Antibody variants against ribosomal protein uL24

Our target was the large ribosomal subunit protein uL24 from Syntrophobacter fumaroxidans.

Target sequence: MKGQKSYRIKKNDTVMVVTGKDKGKSGKVLRVIYKKDRAIVEKLNMIKRHMKPSQQNRQGGILEKESPIHISNLMLICAKCTDPTRVGYKVLDDNKKVRFCKKCNEVID

Starting antibody Fv, numbered sequentially along each chain: VH: QVQLVESGGGVVRPGRSLRLSCAASGFTFSDYAMNWVRQAPGKGLEWVAYINDASTLIYYRDSVKGRFTISRDDSKNTLYLQMNSLRTEDTAVYYCARDKLIQIEPYSYHKYMDVWGLGTTVTVSS VL: DIVMTQSPLSLSVTPGEPASISCRSSQSVLAGDGYNYLDWYLQKPGHSPQLLIYLASRRFSGVPDRFSGSGSGTEYTLKISRVEAEDVGVYYCMQSFIARRTFGQGTKLEIK

Predicted structure:
């Protein structure tokens, strides 16, 4: 979709929360909810839900699960320098647009 | 009182295994990235391995990659280094070191090793 | 890997006199955020290493102001304005620019 910009946060990134109760904690992005500008990050922003029995969860009960975090509250942790960083974009020689770490200038993708 | 205490060193023959432990106290261990750093007798410091707080980023120096495994158990406040296929050049004092993340400005961060253990000695000799 | 080269490797100083230790990196450790990701550590005899300077020029908590760091890119310097007996030990620069951290060879400081 041409109107949808490439998000700086993608599935399987390691990210750090920069505000709120989980500030400073890291986790893996399990998925991105593009419509809401949010991401589900493994073991972060945990909530308890009372779940009724259903076909998908026949046991029901109280479950802990990750609640979405707005991407503005996340920073990518660069895999090359292991630091939280801002993300830049550049076009490679084959016209592929890739993310790069603005700290160490390495390609992230 | 923030403290790191290493254990599990000893004397072993080449090709054998050891597991080092680093017990943390006085701080919230799960919030910190951790390192192993070693020092051969009469030699300088050598970084060995890194693990971040979430265990999603793990790095090794090339000479130990595939032989050593860094891990952590946050419920026990303990960092580990499993050392397999040991070689004489692995002989060293092994330190664990805490990485503290600091914010320099709104979008710039740095990590430095602010707390070190006393070290545990590993000797690999035939 | 980024190679860190220190000079001199050994230094003998009269108490009260200044000392200077150089560290050169095989590639720039000046990051895109404008900071130099170079730290200095001291290992006193019989002790674990301790942090002295981070980001090339910032003193760690409790470090006396006679220690100062400077430099940028590939060239860095640690200075001690007036050496004291407690400053004896081995000084290491270390780059923290990339995940695979590397130390210099160390500079042994002695009192003569």
């Amino acid at each position: 979709m041409k109107g949808q910009k490439s998000y700086r946060i993608k599935k399987n990134d390691t990210v750090m929360v920069v505000t709120g109760k989980d500030k400073g904690k890291s986790g893996k992005v399990l998925r991105v909810i593009y419509k809401k500008d949010r991401a589900i990050v493994e073991k972060l922003n945990m909530i308890k839900r009372h779940m009724k029995p259903s076909q998908q969860n026949r046991q029901g009960g109280i479950l802990e699960k990750e609640s979405p975090i707005h991407i503005s509250n996340l920073m990518l942790i660069c895999a090359k320098c292991t630091d939280p960083t801002r993300v830049g974009y550049k076009v490679l020689d084959d016209n592929k647009k890739v993310r790069f770490c603005k700290k160490c200038n390495e390609v992230i993708d | 009182q923030v403290q790191l205490v290493e254990s599990g060193g000893g004397v072993v023959r080449p090709g054998r295994s050891l597991r080092l432990s680093c017990a943390a106290s006085g701080f919230t261990f799960s919030d910190y990235a951790m390192n192993w750093v070693r020092q051969a007798p009469g030699k300088g410091l050598e970084w060995v391995a890194y693990i971040n707080d979430a265990s999603t980023l793990i790095y090794y120096r090339d000479s130990v990659k595939g032989r050593f495994t860094i891990s952590r158990d946050d419920s026990k406040n303990t960092l580990y280094l499993q050392m397999n296929s040991l070689r004489t050049e692995d002989t060293a004092v092994y330190y664990c070191a805490r990485d503290k993340l600091i914010q320099i400005e709104p979008y710039s961060y740095h990590k430095y090793m602010d707390v070190w253990g006393l070290g545990t000695t590993v000797t690999v000799s035939s | 890997d980024i190679v860190m080269t220190q000079s001199p490797l050994s230094l003998s100083v009269t108490p009260g006199e200044p000392a200077s230790i150089s560290c050169r990196s095989s590639q720039s450790v000046l990051a895109g955020d404008g900071y130099n990701y170079l730290d200095w550590y001291l290992q006193k005899p019989g002790h674990s290493p301790q942090l002295l300077i981070y980001l090339a020029s910032r003193r760690f908590s409790g470090v006396p102001d006679r220690f100062s760091g400077s430099g940028s890119g590939t060239e860095y310097t640690l200075k001690i304005s007036r050496v004291e007996a407690e400053d004896v030990g081995v000084y290491y620069c270390m780059q923290s620019f990339i995940a695979r951290r590397t130390f210099g060879q160390g500079t042994k400081l002695e009192i003569k």

Every structure here was predicted, and everything said about binding was inferred from those structures, with nothing measured.

In the first step, the heavy chain (H:) changed from L to F at position H:101, in CDR-H3. Predicted binding was weaker. The leucine had rested against the target's M16 and P84, and the phenylalanine met the same pair. The contacts gave no clear explanation, though a rigid ring may have fitted this hydrophobic patch less comfortably. The starting design remained the template, our best design so far and the base for the next step.

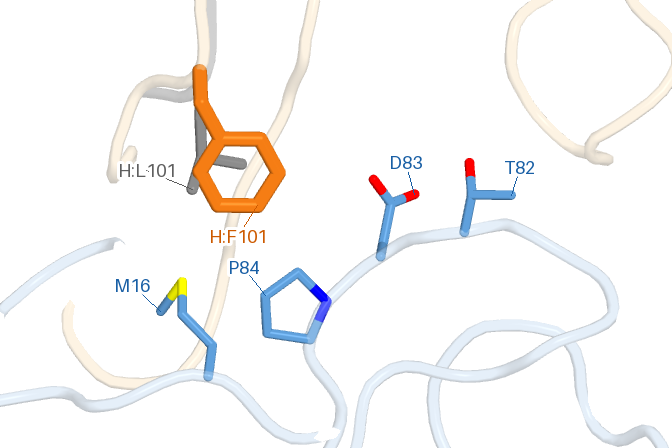
L to F at position H:101, with the old side chain in gray, the new one in orange, and target residues M16, T82, D83 and P84 in blue. Throughout, dashed lines are the polar contacts of just the one model drawn; only those that persist from model to model count as bonds in the text.

Step two paired T to I at position H:56, in CDR-H2, with a light-chain (L:) mutation, R to P at position L:100, in CDR-L3. Predicted affinity increased, and this became the template. The threonine had hydrogen-bonded to the target's T14. Isoleucine gave up that bond but lay across T14, G27 and K28, suggesting that this strand surface suited a nonpolar side chain. Position L:100 had no steady target contact either way, but proline could have shaped its loop, so neither mutation could take sole credit.

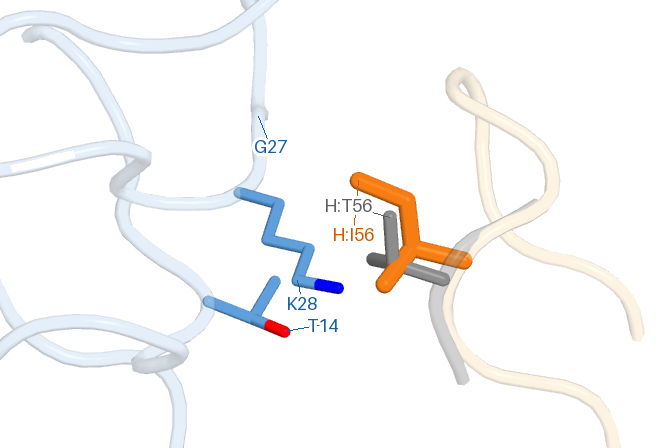
T to I at position H:56, beside target residues T14, G27 and K28.

Next came Y to W at position H:59, in CDR-H2, and L to M at position H:101. By the model, the antibody was about as likely to bind as before, so the template stayed. Tryptophan kept the hydrogen bond to the backbone of the target's A79, while leaning on K80 instead of A79 and T82. Methionine reached both M16 and P84, where this template's leucine reached only M16. The contacts were rearranged without an evident net gain.

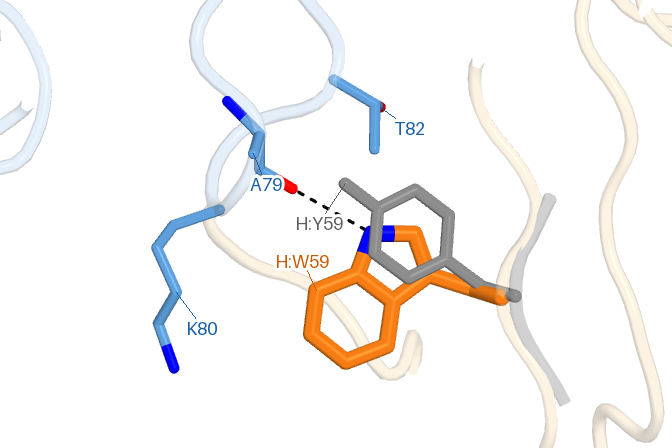
Y to W at position H:59, with target residues A79, K80 and T82.

Step four was A to F at position H:33, in CDR-H1. Predicted affinity hardly moved, and the mutation was not kept. Neither side chain made steady contact with the target, so the large ring added no direct packing. Elsewhere, H:D31 gained a salt bridge to the target's K25, while H:Y50 came away from T82 and L:I98 from K80.

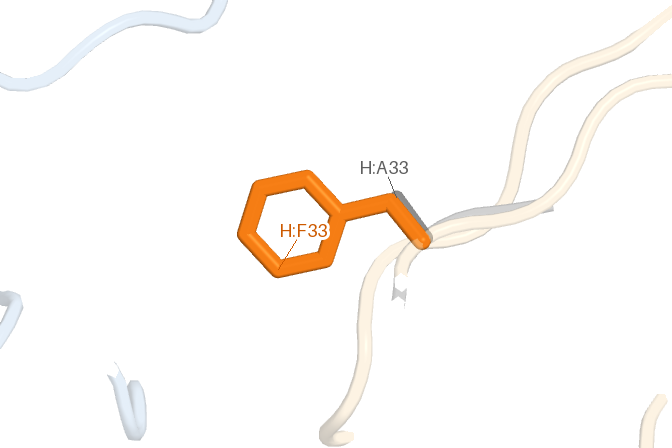
A to F at position H:33, with no target residue near enough to draw.

Step five combined K to R at position H:111, in CDR-H3, with G to D at position L:32, in CDR-L1. The model made this variant less likely to bind, and the template stood. The lysine had formed a salt bridge with the target's D83 and hydrogen bonds to both the backbone and side chain of T82. Arginine kept all but the bond to the T82 side chain. The aspartate, meanwhile, lost glycine's backbone hydrogen bond with the target's K103, perhaps because glycine allowed a loop shape that aspartate did not. Either loss could have mattered.

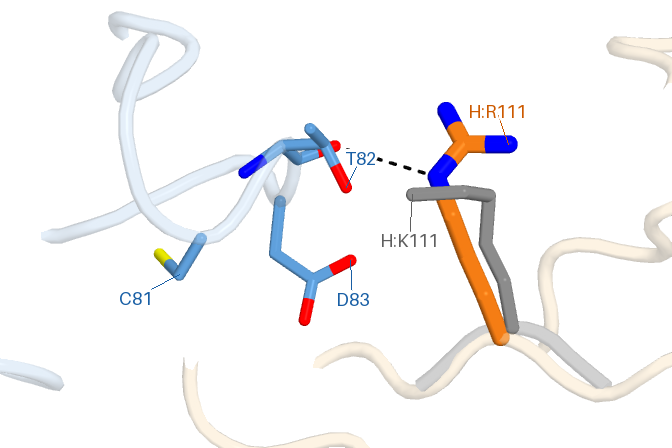
K to R at position H:111, near target residues C81, T82 and D83.

In step six, Y to W at position H:59 and L to M at position H:101 returned, joined by E to D at position H:105, in CDR-H3. Predicted binding was slightly stronger, and all three entered the template. Again H:W59 bonded to the target's A79 backbone and lay against K80, while H:M101 spanned M16 and P84. Only the shorter acid at H:105 separated this design from step three, yet neither acid steadily touched the target, so the contacts left the small gain unexplained.

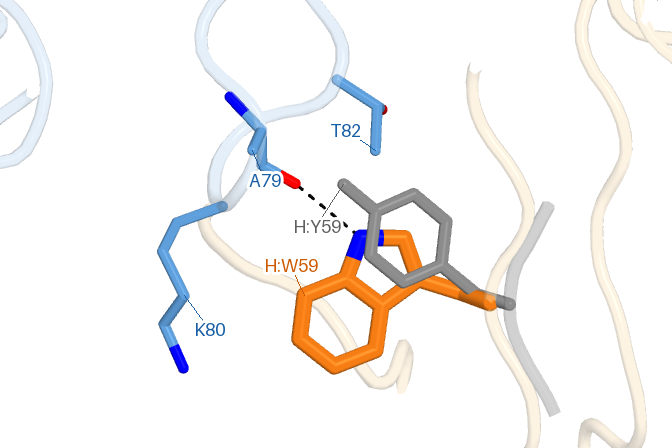
Y to W at position H:59, shown against target residues A79, K80 and T82.

Step seven tried A to Q at position H:33. Predicted affinity increased slightly, and the glutamine was carried forward. Where alanine had made no steady contact, the longer polar side chain just grazed the target's T82. The other contacts were unchanged, leaving little in the structure to account for the difference.

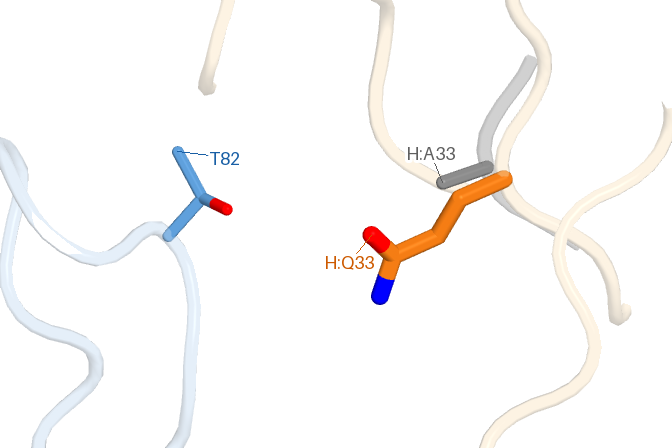
A to Q at position H:33, with target residue T82.

Step eight brought A to Y at position H:54 and L to S at position H:57, both in CDR-H2, plus S to N at position L:96, in CDR-L3. Predicted binding was far weaker, and none was kept. The leucine had covered the target's A79 and T82, whereas the small, polar serine only brushed T14. The tyrosine found new contacts with K25 and L44, but its neighbours H:N52 and H:D53 each lost a hydrogen bond to the target's S26. Position L:96 stayed at the fringe of D83. Lost hydrophobic cover and a disturbed CDR-H2 were both plausible causes.

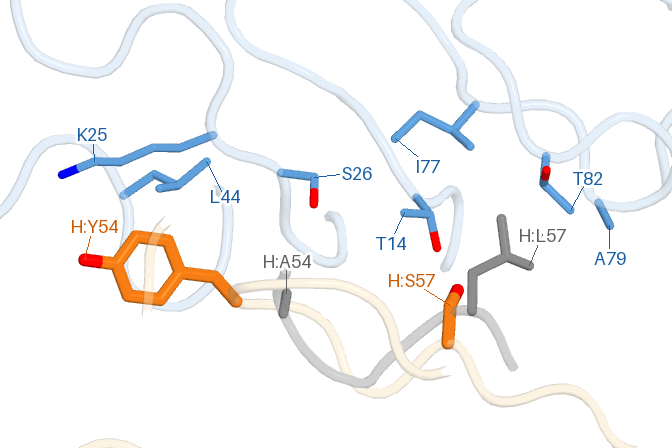
L to S at position H:57 and A to Y at position H:54, among target residues including T14, K25, S26, L44, A79 and T82.

Then came I to K at position H:56 together with K to N at position H:111. By the model, this antibody was far less likely to bind, and the template was retained. It could not be placed on the target with confidence, so only the old contacts offered clues. A charge had replaced the isoleucine lying on the target's T14, G27 and K28, possibly repelling that last residue. A short, neutral amide had also replaced the lysine that paired with D83. The two effects could not be separated.

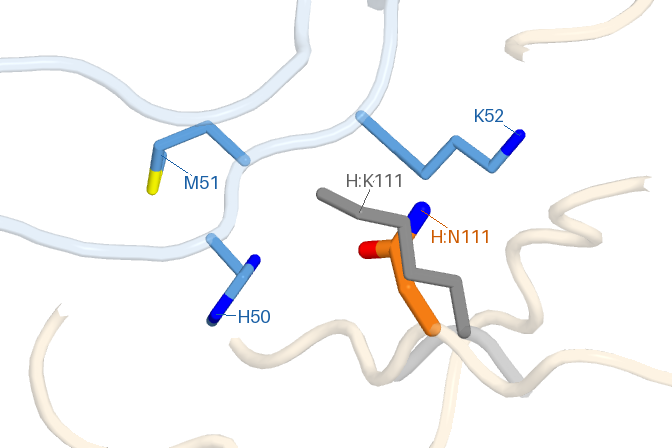
K to N at position H:111, with the old binder laid onto the new pose and the target's H50, M51 and K52 drawn.

Step ten made two mutations, N to T at position H:52, in CDR-H2, and M to W at position H:101. Predicted affinity decreased sharply, and both were dropped. Threonine failed to keep the asparagine's hydrogen bond to the target's S26. Tryptophan stayed on P84 but traded M16 for D83, setting a bulky ring against an acid. H:L57 also lost its hold on A79 and T82, and new contacts elsewhere did not compensate. Alongside step one, this hinted that rings were a poor fit at H:101.

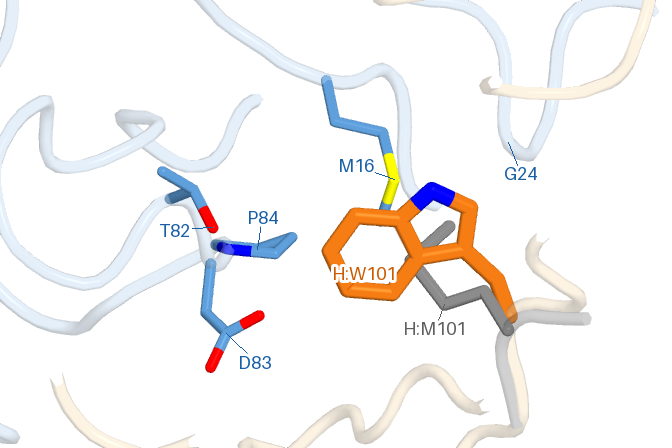
M to W at position H:101, with target residues M16, G24, T82, D83 and P84.

Step eleven took us to the light chain, with D to Y at position L:33, in CDR-L1, and F to M at position L:97, in CDR-L3. Predicted binding was weaker, leaving the template in place. The tyrosine lay against the target's R86 and hydrogen-bonded to it, where aspartate had only skirted K102 and K103. But methionine scarcely reached K103 and C104, which the phenylalanine ring had covered, and L:A31 and L:G32 lost their contacts with K103 too. The loosening around that lysine may have outweighed the gain at R86.

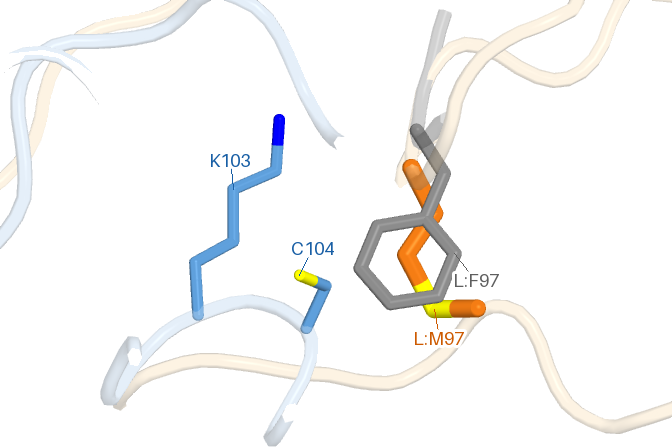
F to M at position L:97, beside target residues K103 and C104.

In step twelve, W to Y at position H:59 came with V to L at position L:29, in CDR-L1. Predicted affinity was essentially level, and the template did not change. Tyrosine preserved the hydrogen bond to the target's A79 backbone and rested on T82 in place of K80. Both aromatic side chains can donate that bond, which probably explained why either served. Neither residue at L:29 steadily engaged the target.

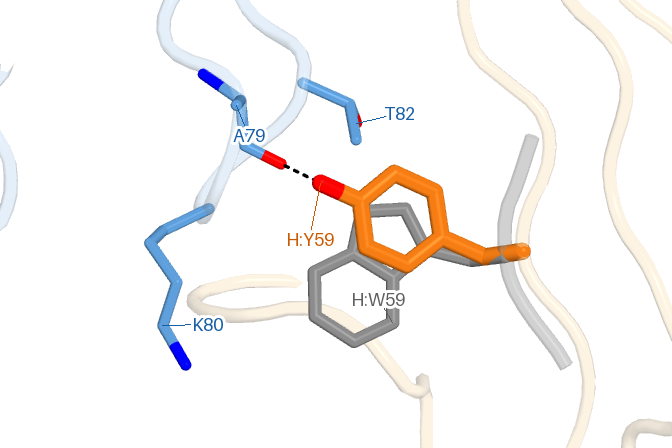
W to Y at position H:59, near target residues A79, K80 and T82.

Step thirteen combined W to Y at position H:59, P to R at position H:106, in CDR-H3, and A to V at position L:99, in CDR-L3. The model found this design about equally likely to bind, so it was not adopted. Tyrosine again held the target's A79 backbone, and H:106 had no steady contact before or after. Valine added some packing against K80 and kept the backbone-to-backbone hydrogen bond with it, while H:L57 slipped off A79 and T82. Gains and losses may have cancelled.

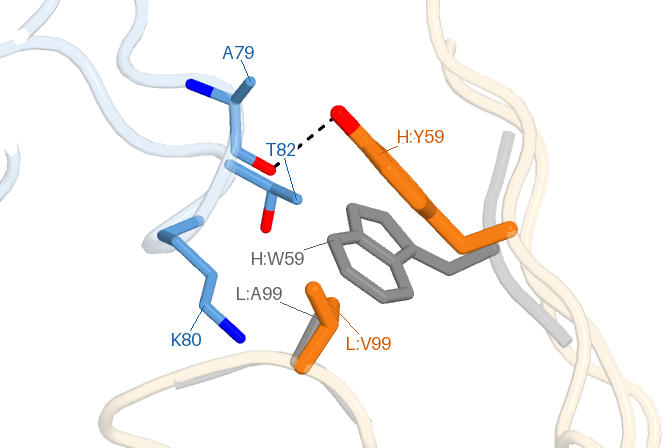
W to Y at position H:59 and A to V at position L:99, with target residues A79, K80 and T82.

Step fourteen was A to G at position L:99, on its own. Predicted binding stayed much the same, and the template kept its alanine. The hydrogen bond with the target's K80 survived. Because that bond joined two backbones, it apparently had no need of the methyl group.

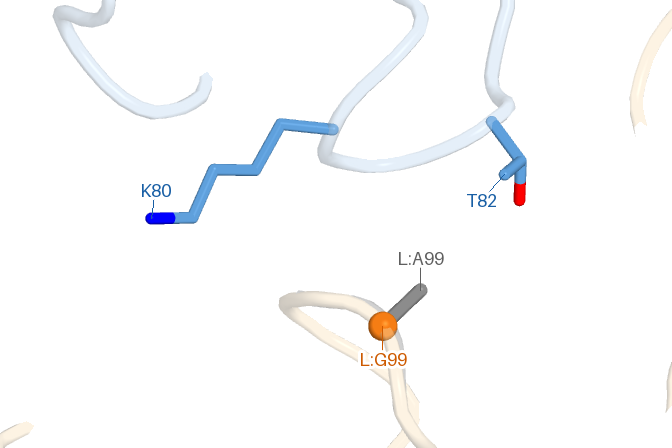
A to G at position L:99, beside target residues K80 and T82.

Step fifteen joined W to Y at position H:59 with K to R at position H:111. Predicted affinity decreased, and the pair was set aside. Tyrosine kept its usual bond to the target's A79. Arginine retained the D83 salt bridge but this time lost the hydrogen bond to the T82 backbone. Since tyrosine had been tolerated in steps twelve and thirteen, suspicion fell on arginine. Here, as in step five, its broad, flat tip made only one of lysine's two bonds to T82, suggesting that geometry mattered as well as charge.

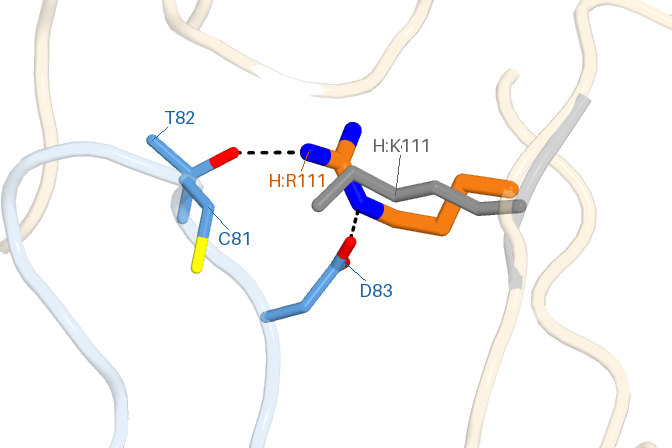
K to R at position H:111, with target residues C81, T82 and D83.

Step sixteen changed A to W at position L:31, in CDR-L1, along with F to V at position L:97 and A to Q at position L:99. The result was less likely to bind, by the model, and the template held. Tryptophan extended alanine's contact with the target's K103 to C104, and glutamine added a hydrogen bond to T82 while keeping the backbone bond with K80. Valine, however, lost the ring's close fit against K103 and C104. As in step eleven, removing that ring was a likely cost, though neither step isolated it.

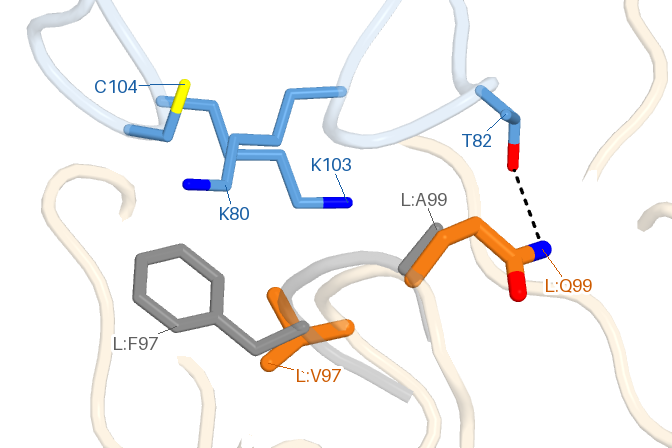
F to V at position L:97 and A to Q at position L:99, among target residues K80, T82, K103 and C104.

Step seventeen tested I to Q at position L:98, in CDR-L3. There was no appreciable change in predicted affinity, and isoleucine stayed. Glutamine lay against the target's K80 and C104, as isoleucine had, and added a hydrogen bond to E106. Such a bond can be worth little when it merely replaces bonds to water, which may have been the case here.

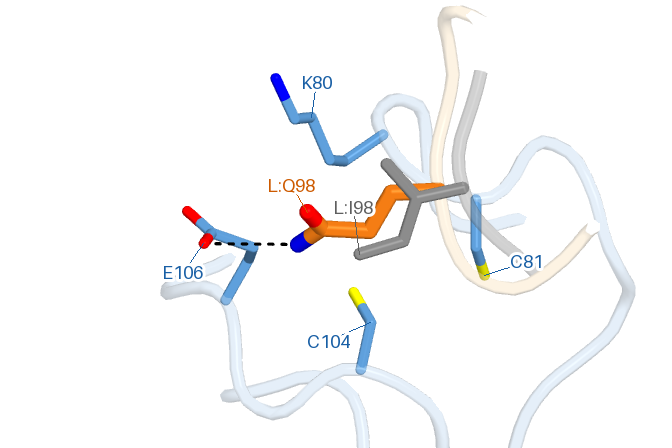
I to Q at position L:98, with target residues K80, C81, C104 and E106.

Step eighteen was L to T at position H:57. Predicted binding became far weaker, and the template kept its leucine. Threonine still touched the target's T82 but no longer reached A79. Beyond that, H:W59 lost its hydrogen bond to the A79 backbone, and L:I98 came away from K80. With just one mutation, the effect could be assigned to H:57, where the longer, nonpolar leucine seemed to help seat other binder residues on this target loop.

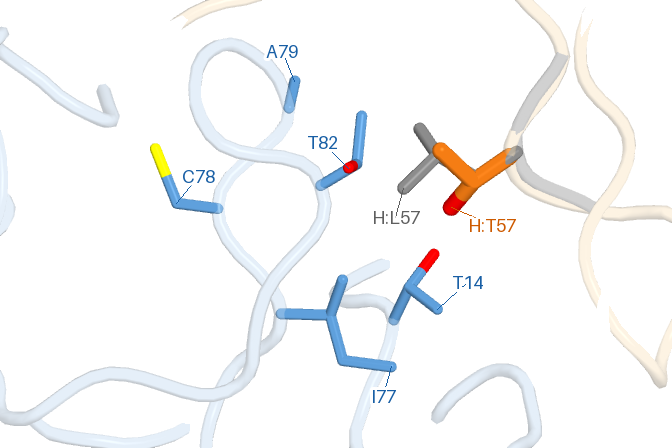
L to T at position H:57, among target residues T14, I77, C78, A79 and T82.

Step nineteen combined L to N at position H:57, Y to I at position H:107, in CDR-H3, and F to W at position L:97. Predicted affinity decreased steeply, and none was carried forward. Asparagine left the target's A79 and T82 for T14, and H:W59 again lost its backbone bond. Isoleucine kept the tyrosine's contact with R86, while the new tryptophan still covered K103 and C104 and added a bond to the K103 backbone. Given step eighteen, the polar residue at H:57 was the likeliest cause.

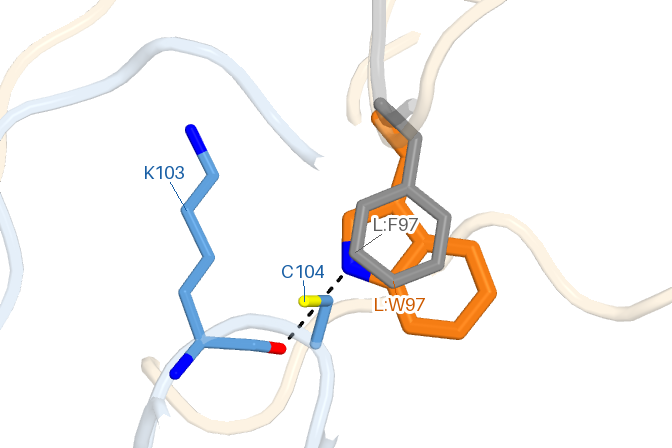
F to W at position L:97, next to target residues K103 and C104.

The best design overall was therefore the template from step seven, with far stronger predicted binding than the start and a confidently modelled interface. It carried A to Q at position H:33, T to I at position H:56, Y to W at position H:59, L to M at position H:101, E to D at position H:105 and R to P at position L:100.

Its sequence: VH: QVQLVESGGGVVRPGRSLRLSCAASGFTFSDYQMNWVRQAPGKGLEWVAYINDASILIWYRDSVKGRFTISRDDSKNTLYLQMNSLRTEDTAVYYCARDKMIQIDPYSYHKYMDVWGLGTTVTVSS VL: DIVMTQSPLSLSVTPGEPASISCRSSQSVLAGDGYNYLDWYLQKPGHSPQLLIYLASRRFSGVPDRFSGSGSGTEYTLKISRVEAEDVGVYYCMQSFIAPRTFGQGTKLEIK

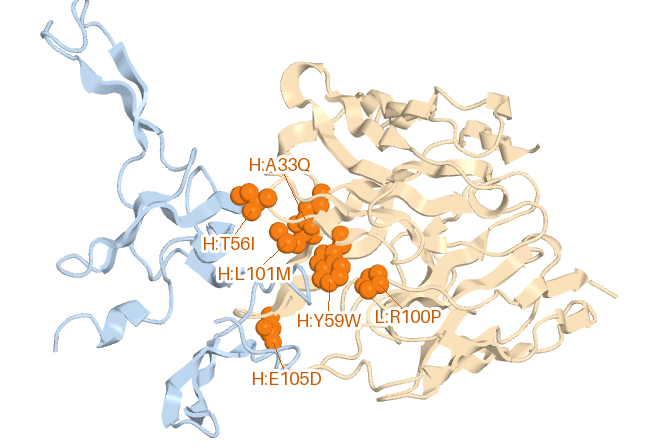
The whole final complex, with the target in pale blue, the binder in pale orange and the side chains that differ from the start as orange spheres.

So what did this target want from a binder? In CDR-H2, the predictions favored nonpolar side chains, with isoleucine at H:56 over the target's T14, G27 and K28 and, most clearly, leucine at H:57 against A79 and T82. Around them, the best design had H:N52 and H:D53 bonding to S26, and either tryptophan or tyrosine at H:59 could bond to the A79 backbone. In CDR-H3, the predictions favored methionine or leucine at H:101, by the target's M16 and P84, and lysine at H:111 to engage T82 and D83 together. In the light chain, they favored designs that kept phenylalanine at L:97 and glycine at L:32 around the target's K103, with more freedom at L:98 and L:99.

The things to avoid, by the model, were a small polar residue at H:57, a ring at H:101 and, on the evidence of combined mutations only, replacing the lysine at H:111 or removing the ring at L:97. Extra contacts elsewhere did not rescue predicted affinity in any design that made those changes.